The target was TsaE, a tRNA threonylcarbamoyladenosine biosynthesis protein from a Candidatus Rokubacteria bacterium. The starting site on it was a partly hydrophobic surface formed by short helices and neighbouring loops, and the binder was an 81-residue miniprotein. All structures and outcomes described here were computed, and none was measured.

Target sequence: MSSRRSPRRSRGSVATTTELRTTSAEQTEAAGERLAAALGPGDVVALVGELGAGKTCFIQGLVRGLGATTRATSPTFVLINQYRGRVPIYHVDAYRTQSLGELFDIGVAELLSSDGVTIVEWAEMLLPLLPSGTIEVRIAGVGDEPRTITMRRLDLAR

Starting binder sequence: MRKLTKKERNRFLKEMAYFLDGRVNPEALRITLHPDGRLEVVVYSTSDEEENEALERILESVKERYRRFIAEVEREEREAQ

Co-folded model of the target and the binder:
């Protein structure tokens, strides 16, 4: 067994942060669609941001960019939507869940190591348990403000 | 020790989910259980001494739970023979 406290590091990989600004829902959706080109089986995308920041809009772009013909919507009474593109797409919306335990009771652990792309909307409480290599997408801005979208891969273990 | 299965790793993640819930700022740490059984914990310390002390206590409990989990997996492996 080994465990240790360490600062962020990038030995053997390069942590790349991409930042962009969008001024419309269409631009935010386009940003998601562009990210989808880099995604494949086993990838996890974690969306973080305030209500109204554009997380669902970004996700609509992701799902379309992965080749799904069904337009993504946020679940209202269902915590997980599933779409089919070039791979399975699992869309988890943690907005209505009240605890990490609840998320894991519904099977999130299996989705974090799935055969497709898993998209976690409202991912803030899951951050400590997301797998290495997860793409964190942080969207800042609300209302009429431009959005700042920051995308980075969480540190790879090794 | 042999590599951990996905089911075993997911079992540990679920225990961590229940333990960490409501106890920690989610941006203050990340926990990864590797297939070879190694536990990796990354901590993002703050200038708030009390928050850092609370994090240290949480980390000790995580280590204890990890040791117990590994012992459980090893016991199950012996009993399956």
């Amino acid at each position: 067994m080994s465990s240790r406290r360490s600062p962020r590091r990038s030995r053997g990989s390069v942590a790349t942060t991409t930042e962009l600004r969008t001024t419309s829902a269409e631009q935010t959706e386009a940003a998601g669609e562009r990210l989808a080109a880099a995604l494949g089986p086993g990838d996890v995308v974690a969306l973080v941001g305030e209500l109204g920041a554009g997380k669902t809009c970004f996700i609509q772009g992701l799902v379309r960019g992965l080749g799904a013909t069904t337009r993504a919507t946020s679940p209202t009474f269902v915590l997980i939507n599933q779409y089919r593109g070039r791979v399975p797409i699992y869309h988890v919306d943690a907005y209505r869940t009240q605890s990490l335990g609840e998320l894991f009771d519904i099977g999130v652990a299996e989705l974090l190591s799935s055969d497709g792309v898993t998209i976690v909307e409202w991912a803030e409480m899951l951050l400590p348990l997301l797998p290495s290599g997860t793409i964190e997408v942080r969207i800042a801005g609300v209302g009429d403000e431009p959005r700042t979208i920051t995308m980075r891969r969480l540190d790879l273990a090794r | 020790m042999r590599k951990l299965t996905k089911k075993e790793r997911n079992r540990f993640l679920k225990e961590m989910a229940y333990f960490l819930d409501g106890r920690v700022n989610p941006e203050a740490l990340r926990i990864t259980l590797h297939p070879d059984g190694r536990l990796e914990v990354v901590v993002y310390s703050t200038s708030d001494e009390e928050e850092n002390e609370a994090l240290e206590r949480i980390l000790e409990s995580v280590k204890e739970r990890y040791r117990r989990f590994i012992a459980e997996v090893e016991r199950e492996e012996r009993e399956a023979q």

The binder's first helix lay against target Leu100, Phe104 and Asp105, while the following loop and strand met target Pro128. The starting design served as the current lead until a variant surpassed it.

Trial 1 made the replacement R30I in the binder's first strand, where Arg30 had rested against target Pro128 and Leu154. Predicted binding moved sharply downward. The variant could not be placed reliably on the target. Isoleucine is short and branches near the backbone, so it may have lacked arginine's reach and polar tip.

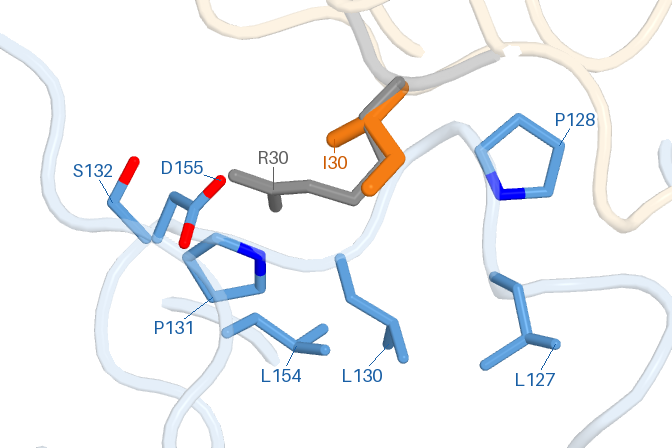
R30I overlaid on the earlier pose near target Pro128, Leu130 and Leu154, with the old side chain gray, the new one orange and target residues blue. Here and below, any dashes link polar atoms that lie close in one sampled model; only those that persist from model to model count as bonds in the text.

Trial 2 combined L13K, K14E and R38F. In the binder's first helix, Leu13 had grazed target Phe104 and Leu129, and Lys14 had lain on Phe104 and formed a salt bridge with Asp105. Binder Arg38, in the second strand, had sat near the like-charged target Arg158. The modelled grip was greatly loosened, and no dependable binding mode emerged. Reversing the charge beside Asp105 was a plausible cause, as was placing lysine by a hydrophobic patch, but the effects could not be separated.

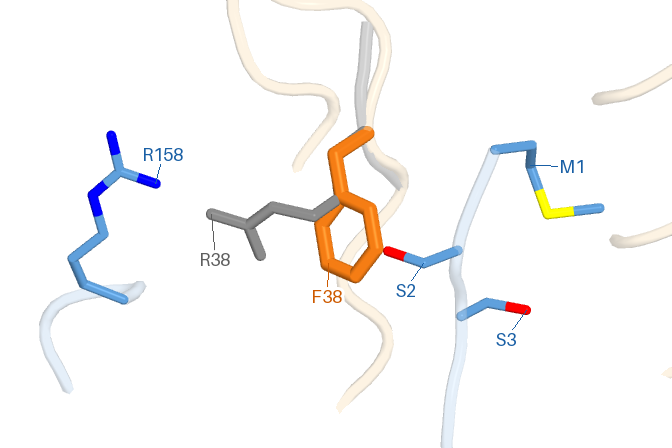
R38F overlaid on the earlier pose, with target Met1, Ser2, Ser3 and Arg158.

Trial 3 introduced V43I in the second strand, where binder Val43 had only brushed target Arg5. The replacement left predicted binding about as it was. Ile43 made no consistent contact, although binder Leu20 now met target Leu129 and binder Asp21 hydrogen-bonded to target Ser99. Exchanging one β-branched residue for another apparently mattered little.

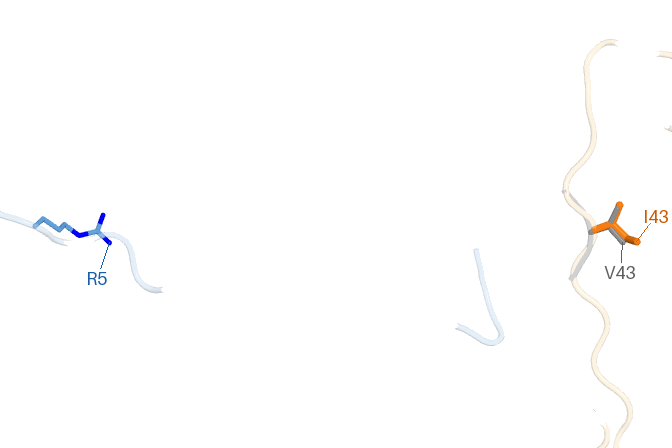
V43I beside target Arg5.

Trial 4 joined A17M, R30L and Y66M. Binder Ala17, in the first helix, had nestled against target Leu100 and Phe104, and Arg30 against Pro128 and Leu154, while Tyr66 in the second helix had no regular partner. In the prediction, this set fell far short of the current lead, and its position on the target was uncertain. Methionine may have crowded the space filled by alanine, and the loss of Arg30 echoed trial 1, though neither effect was isolated.

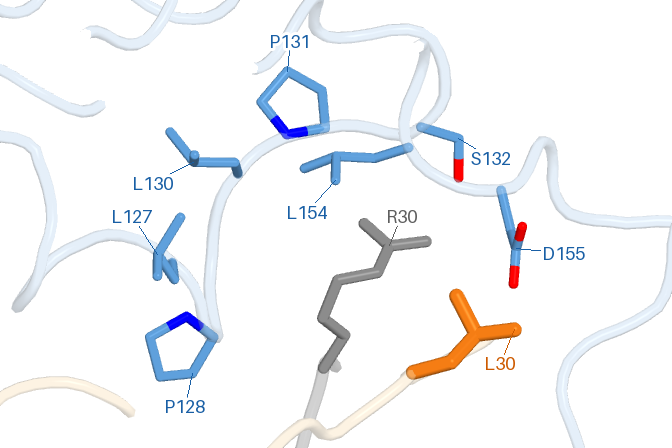
R30L superposed on the earlier pose near target Pro128, Leu130 and Leu154.

Trial 5 tested M16L in the first helix, where binder Met16 had leaned on target Leu129. With leucine in place, the target was predicted to be engaged about as well as by the current lead. Leu16 kept that contact, and binder Leu20 joined it. Either hydrophobic side chain seemed adequate, and the starting design remained the lead.

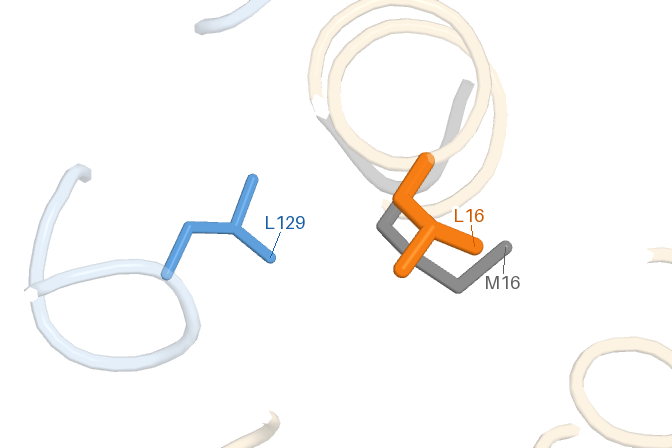
M16L beside target Leu129.

Trial 6 comprised N10V, K14P and V42T. Binder Asn10, in the first helix, had touched target Ala109, and Lys14 had engaged Phe104 and Asp105, whereas Val42 in the second strand had no lasting contact. According to the model, binding dropped steeply, leaving no well-defined complex. Proline removes the charge needed for the salt bridge and tends to break helices, making it a likely contributor, although the other replacements could have shared the blame.

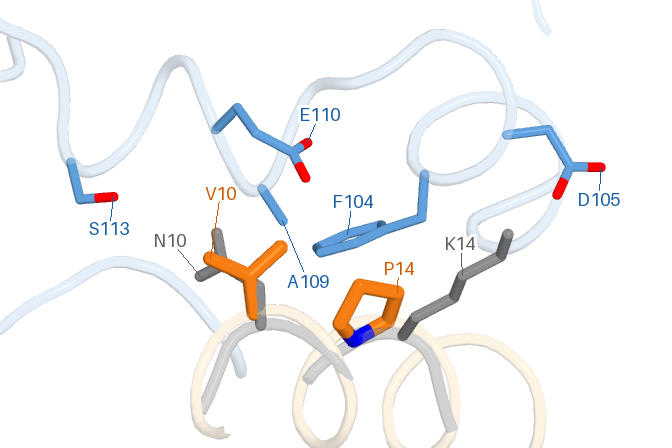
K14P and N10V superposed on the earlier pose, with target Phe104, Asp105, Ala109 and Ser113.

Trial 7 altered the binder by V43L, at the valine that had skimmed target Arg5. Its predicted grip was tightened, and this variant became the current lead. Leu43 lay against Arg5 and formed backbone hydrogen bonds with target Arg4 and Ser6. Binder Val41 paired with the backbone of target Ser2, while binder Leu39 and Leu29 reached target Met1 and Pro128, respectively. The target's N-terminal segment thus lay as a strand alongside the binder's own. Leucine branches farther from the backbone than valine or isoleucine, which may have let it fit against the aliphatic part of Arg5 and settle this pairing.

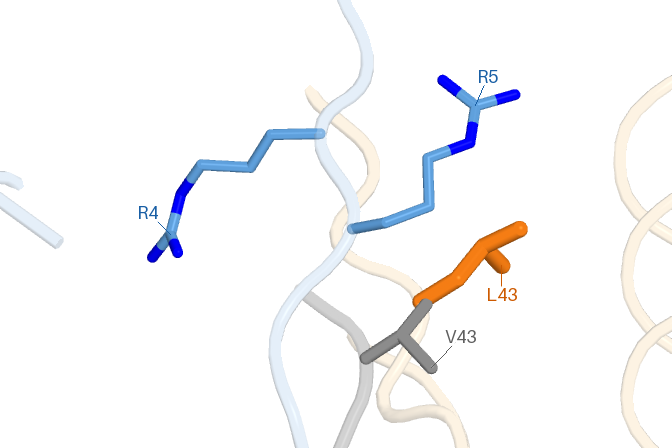
V43L with target Arg4 and Arg5.

Trial 8 applied N10L to the new lead, at the helical asparagine next to target Ala109. The replacement greatly reduced predicted binding, and no trustworthy arrangement was found. A small polar residue may suit this spot near target Glu110 and Ser113 better than a bulkier hydrophobic one, consistent with the valine-containing variant in trial 6.

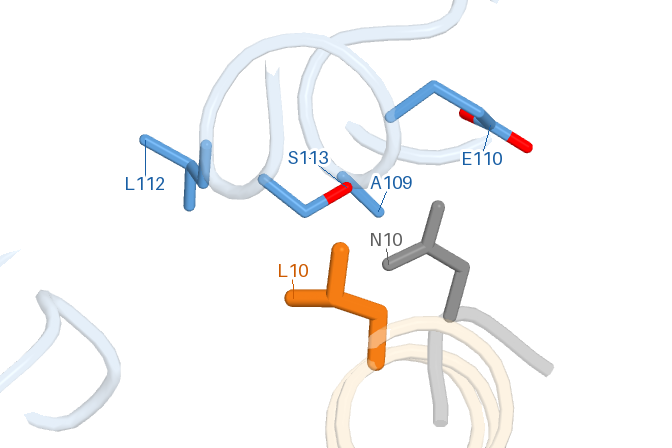
N10L near target Ala109, Glu110 and Ser113.

Trial 9 made K6F near the start of the first helix, where binder Lys6 had only lightly touched target Ser113 in the current lead. The variant underperformed the lead by a wide margin in the model. Phe6 did settle against target Glu110 and Ser113, but binder Tyr18 lost its packing against target Asp105. The ring may have shifted the helix, or a positive charge may have been preferable near Glu110.

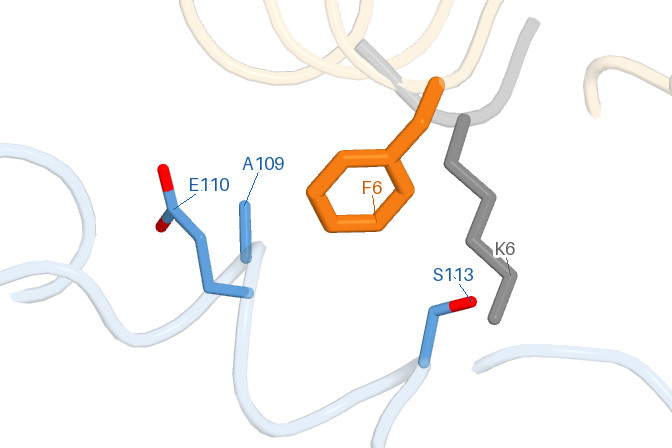
K6F with target Ala109, Glu110 and Ser113.

Trial 10 brought together A17K, L43R and L59Y. Binder Ala17 had faced target Leu100 and Phe104, Leu43 had paired with the segment from Arg4 to Ser6, and Leu59 in the second helix had touched Ser3. With these in place, modelled engagement was far worse than for the current lead, and no clear placement resulted. Lysine would put a long, charged chain in a tight hydrophobic spot, and arginine could repel target Arg5. Any of the three might have contributed.

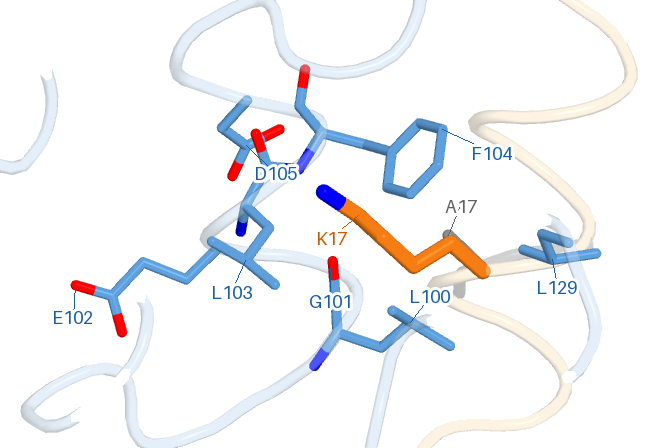
A17K laid onto the earlier pose near target Leu100, Phe104 and Leu129.

Trial 11 introduced Y18N in the first helix. Binder Tyr18 had covered target Gly101 and Asp105 and hydrogen-bonded to the latter. Computed binding went far down, and the binder's location became uncertain. Asparagine can form hydrogen bonds, but probably could neither reach as far nor cover the flat surface at the glycine as a ring did.

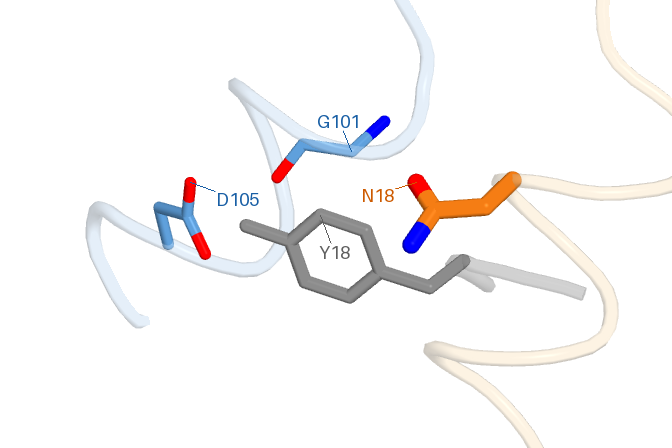
Y18N with target Gly101 and Asp105.

Trial 12 changed the binder by L43Q, replacing the leucine that had lain on target Arg5 and paired with Arg4 and Ser6. The predicted hold was much loosened. Gln43 kept no stable contact, binder Leu39 and Val41 lost their backbone bonds to target Ser2, and Leu39 left target Met1. Glutamine has the same backbone groups as leucine, so the pairing seemed to depend on a suitably shaped hydrophobic side chain.

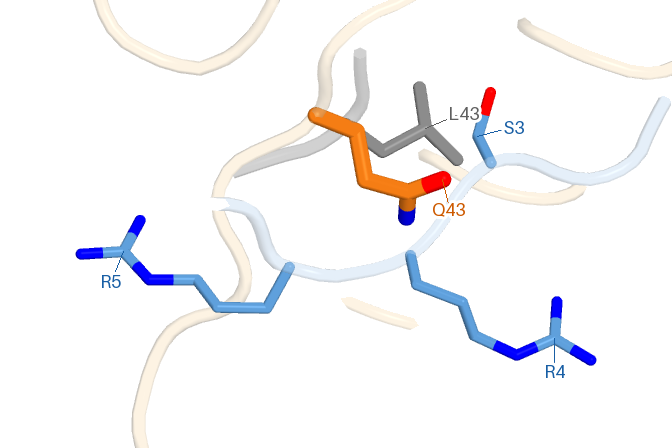
L43Q beside target Ser3, Arg4 and Arg5.

Trial 13 tested L20E at the end of the first helix, where binder Leu20 had contacted target Leu129. Its effect was a large reduction in expected binding, with no convincing complex. Burying a carboxylate against a leucine would probably be costly, since it would shed water without gaining a charged partner.

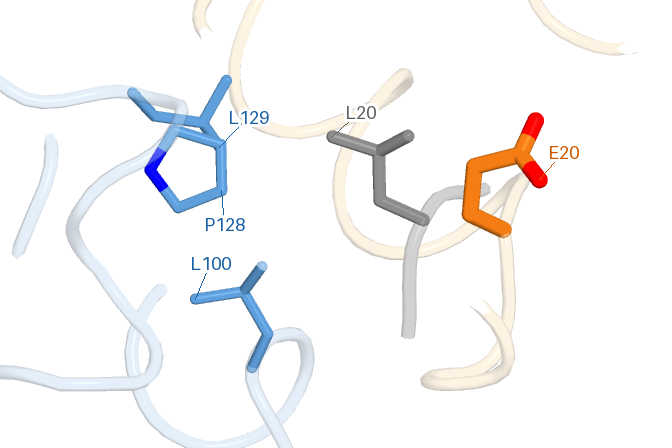
L20E overlaid on the earlier pose, with target Leu100, Pro128 and Leu129.

Trial 14 placed L39A, E40L and Y44K in the second strand. Binder Leu39 had touched target Met1 and paired with Ser2, and Glu40 had grazed Ser2 and Leu156. Binder Tyr44 had lain across target Ser6, Arg8 and Arg11, with a backbone hydrogen bond to Arg8. The set was predicted to trail the current lead badly, and its placement was unresolved. Together, the replacements likely removed packing surface and made the strand more positive beside an arginine-rich segment.

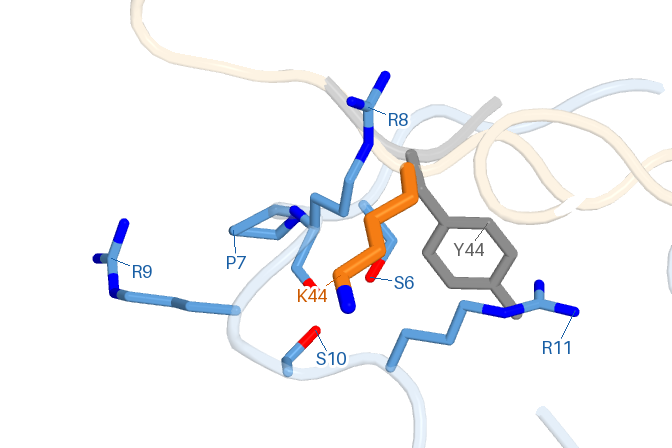
Y44K laid onto the earlier pose near target Ser6, Arg8 and Arg11.

Trial 15 combined M1G, V42E and S47D. Binder Met1 and Ser47, both in loops, had made no persistent contact, while Val42 now rested on target Arg4. With these in place, the target was predicted to be engaged better, and the variant became the current lead with all three retained. Glu42 lay against target Arg4 and Ser6, forming a salt bridge with the first and a hydrogen bond with the second. Gly1 and Asp47 gained no regular partners. Charge complementarity at Glu42 was the most direct explanation, but that replacement was not tested alone.

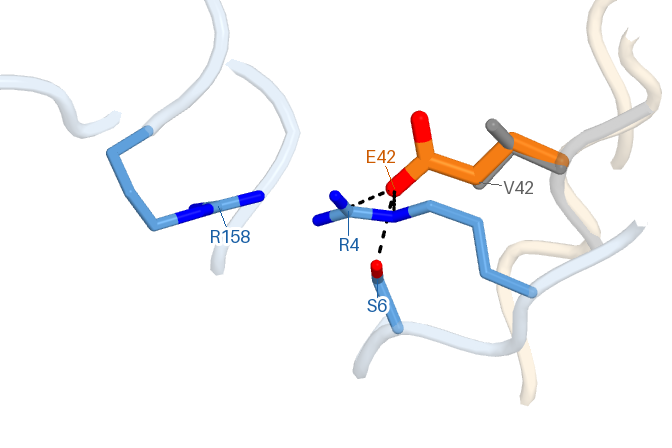
V42E with target Arg4, Ser6 and Arg158.

Trial 16 made S45E in the second strand. Binder Ser45 had paired with the backbone of target Ser6 and Arg8 and made a further hydrogen bond to the Ser6 backbone. Modelled binding moved neither appreciably up nor down, and the replacement was not kept. Glu45 preserved the pairing and touched target Arg5 but lost the extra hydrogen bond, while binder Arg67 reached target Met1. These gains and losses may have roughly cancelled.

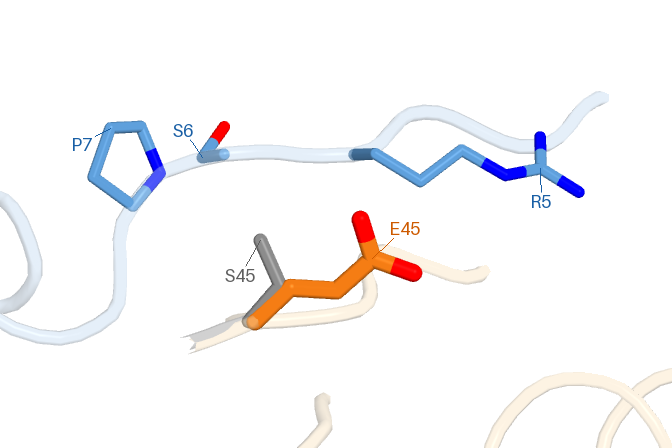
S45E beside target Arg5, Ser6 and Pro7.

The best design overall came from trial 15 and carried M1G, V42E, V43L and S47D. It was predicted to bind far better than the starting design, with a confidently modelled interface.

Final binder sequence: GRKLTKKERNRFLKEMAYFLDGRVNPEALRITLHPDGRLEVELYSTDDEEENEALERILESVKERYRRFIAEVEREEREAQ

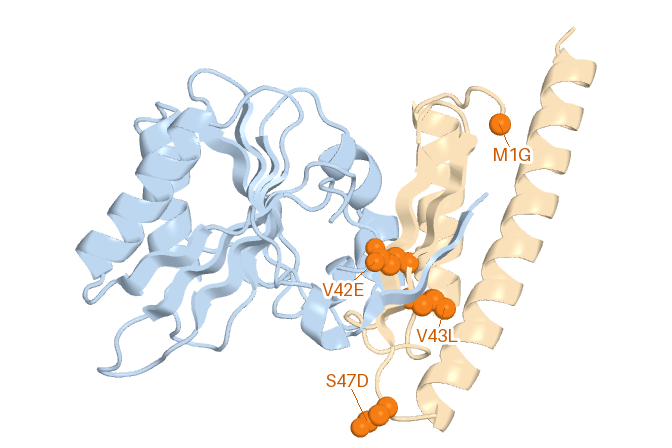
The whole final complex, with the target pale blue, the binder pale orange and side chains that differ from the start as orange spheres.

Overall, the predictions favored a binder that held two regions of the target. At the helical surface, they favored hydrophobic side chains at binder positions 16 (methionine or leucine) and 20 against target Leu129, and the Tyr18 ring over target Gly101 and Asp105. Binder Lys6, Asn10 and Arg30 were better retained than exchanged for the hydrophobic residues tried. A small Ala17 and a positive Lys14 also appeared suitable, although both were altered only in combinations.

At the target's arginine-rich N-terminus, the predictions favored backbone pairing along binder positions 39 to 45, with leucine at 43, probably glutamate at 42, and serine or glutamate at 45. Binder Leu39 and Tyr44 supplied packing, and in the final model binder Glu27, Glu51 and Glu56 formed salt bridges with target Arg11, Arg8 and Arg5, respectively. The predictions disfavored charge against the hydrophobic patch, a polar residue at 43 and, less certainly, proline within the contact helix or added positive charge along the pairing strand.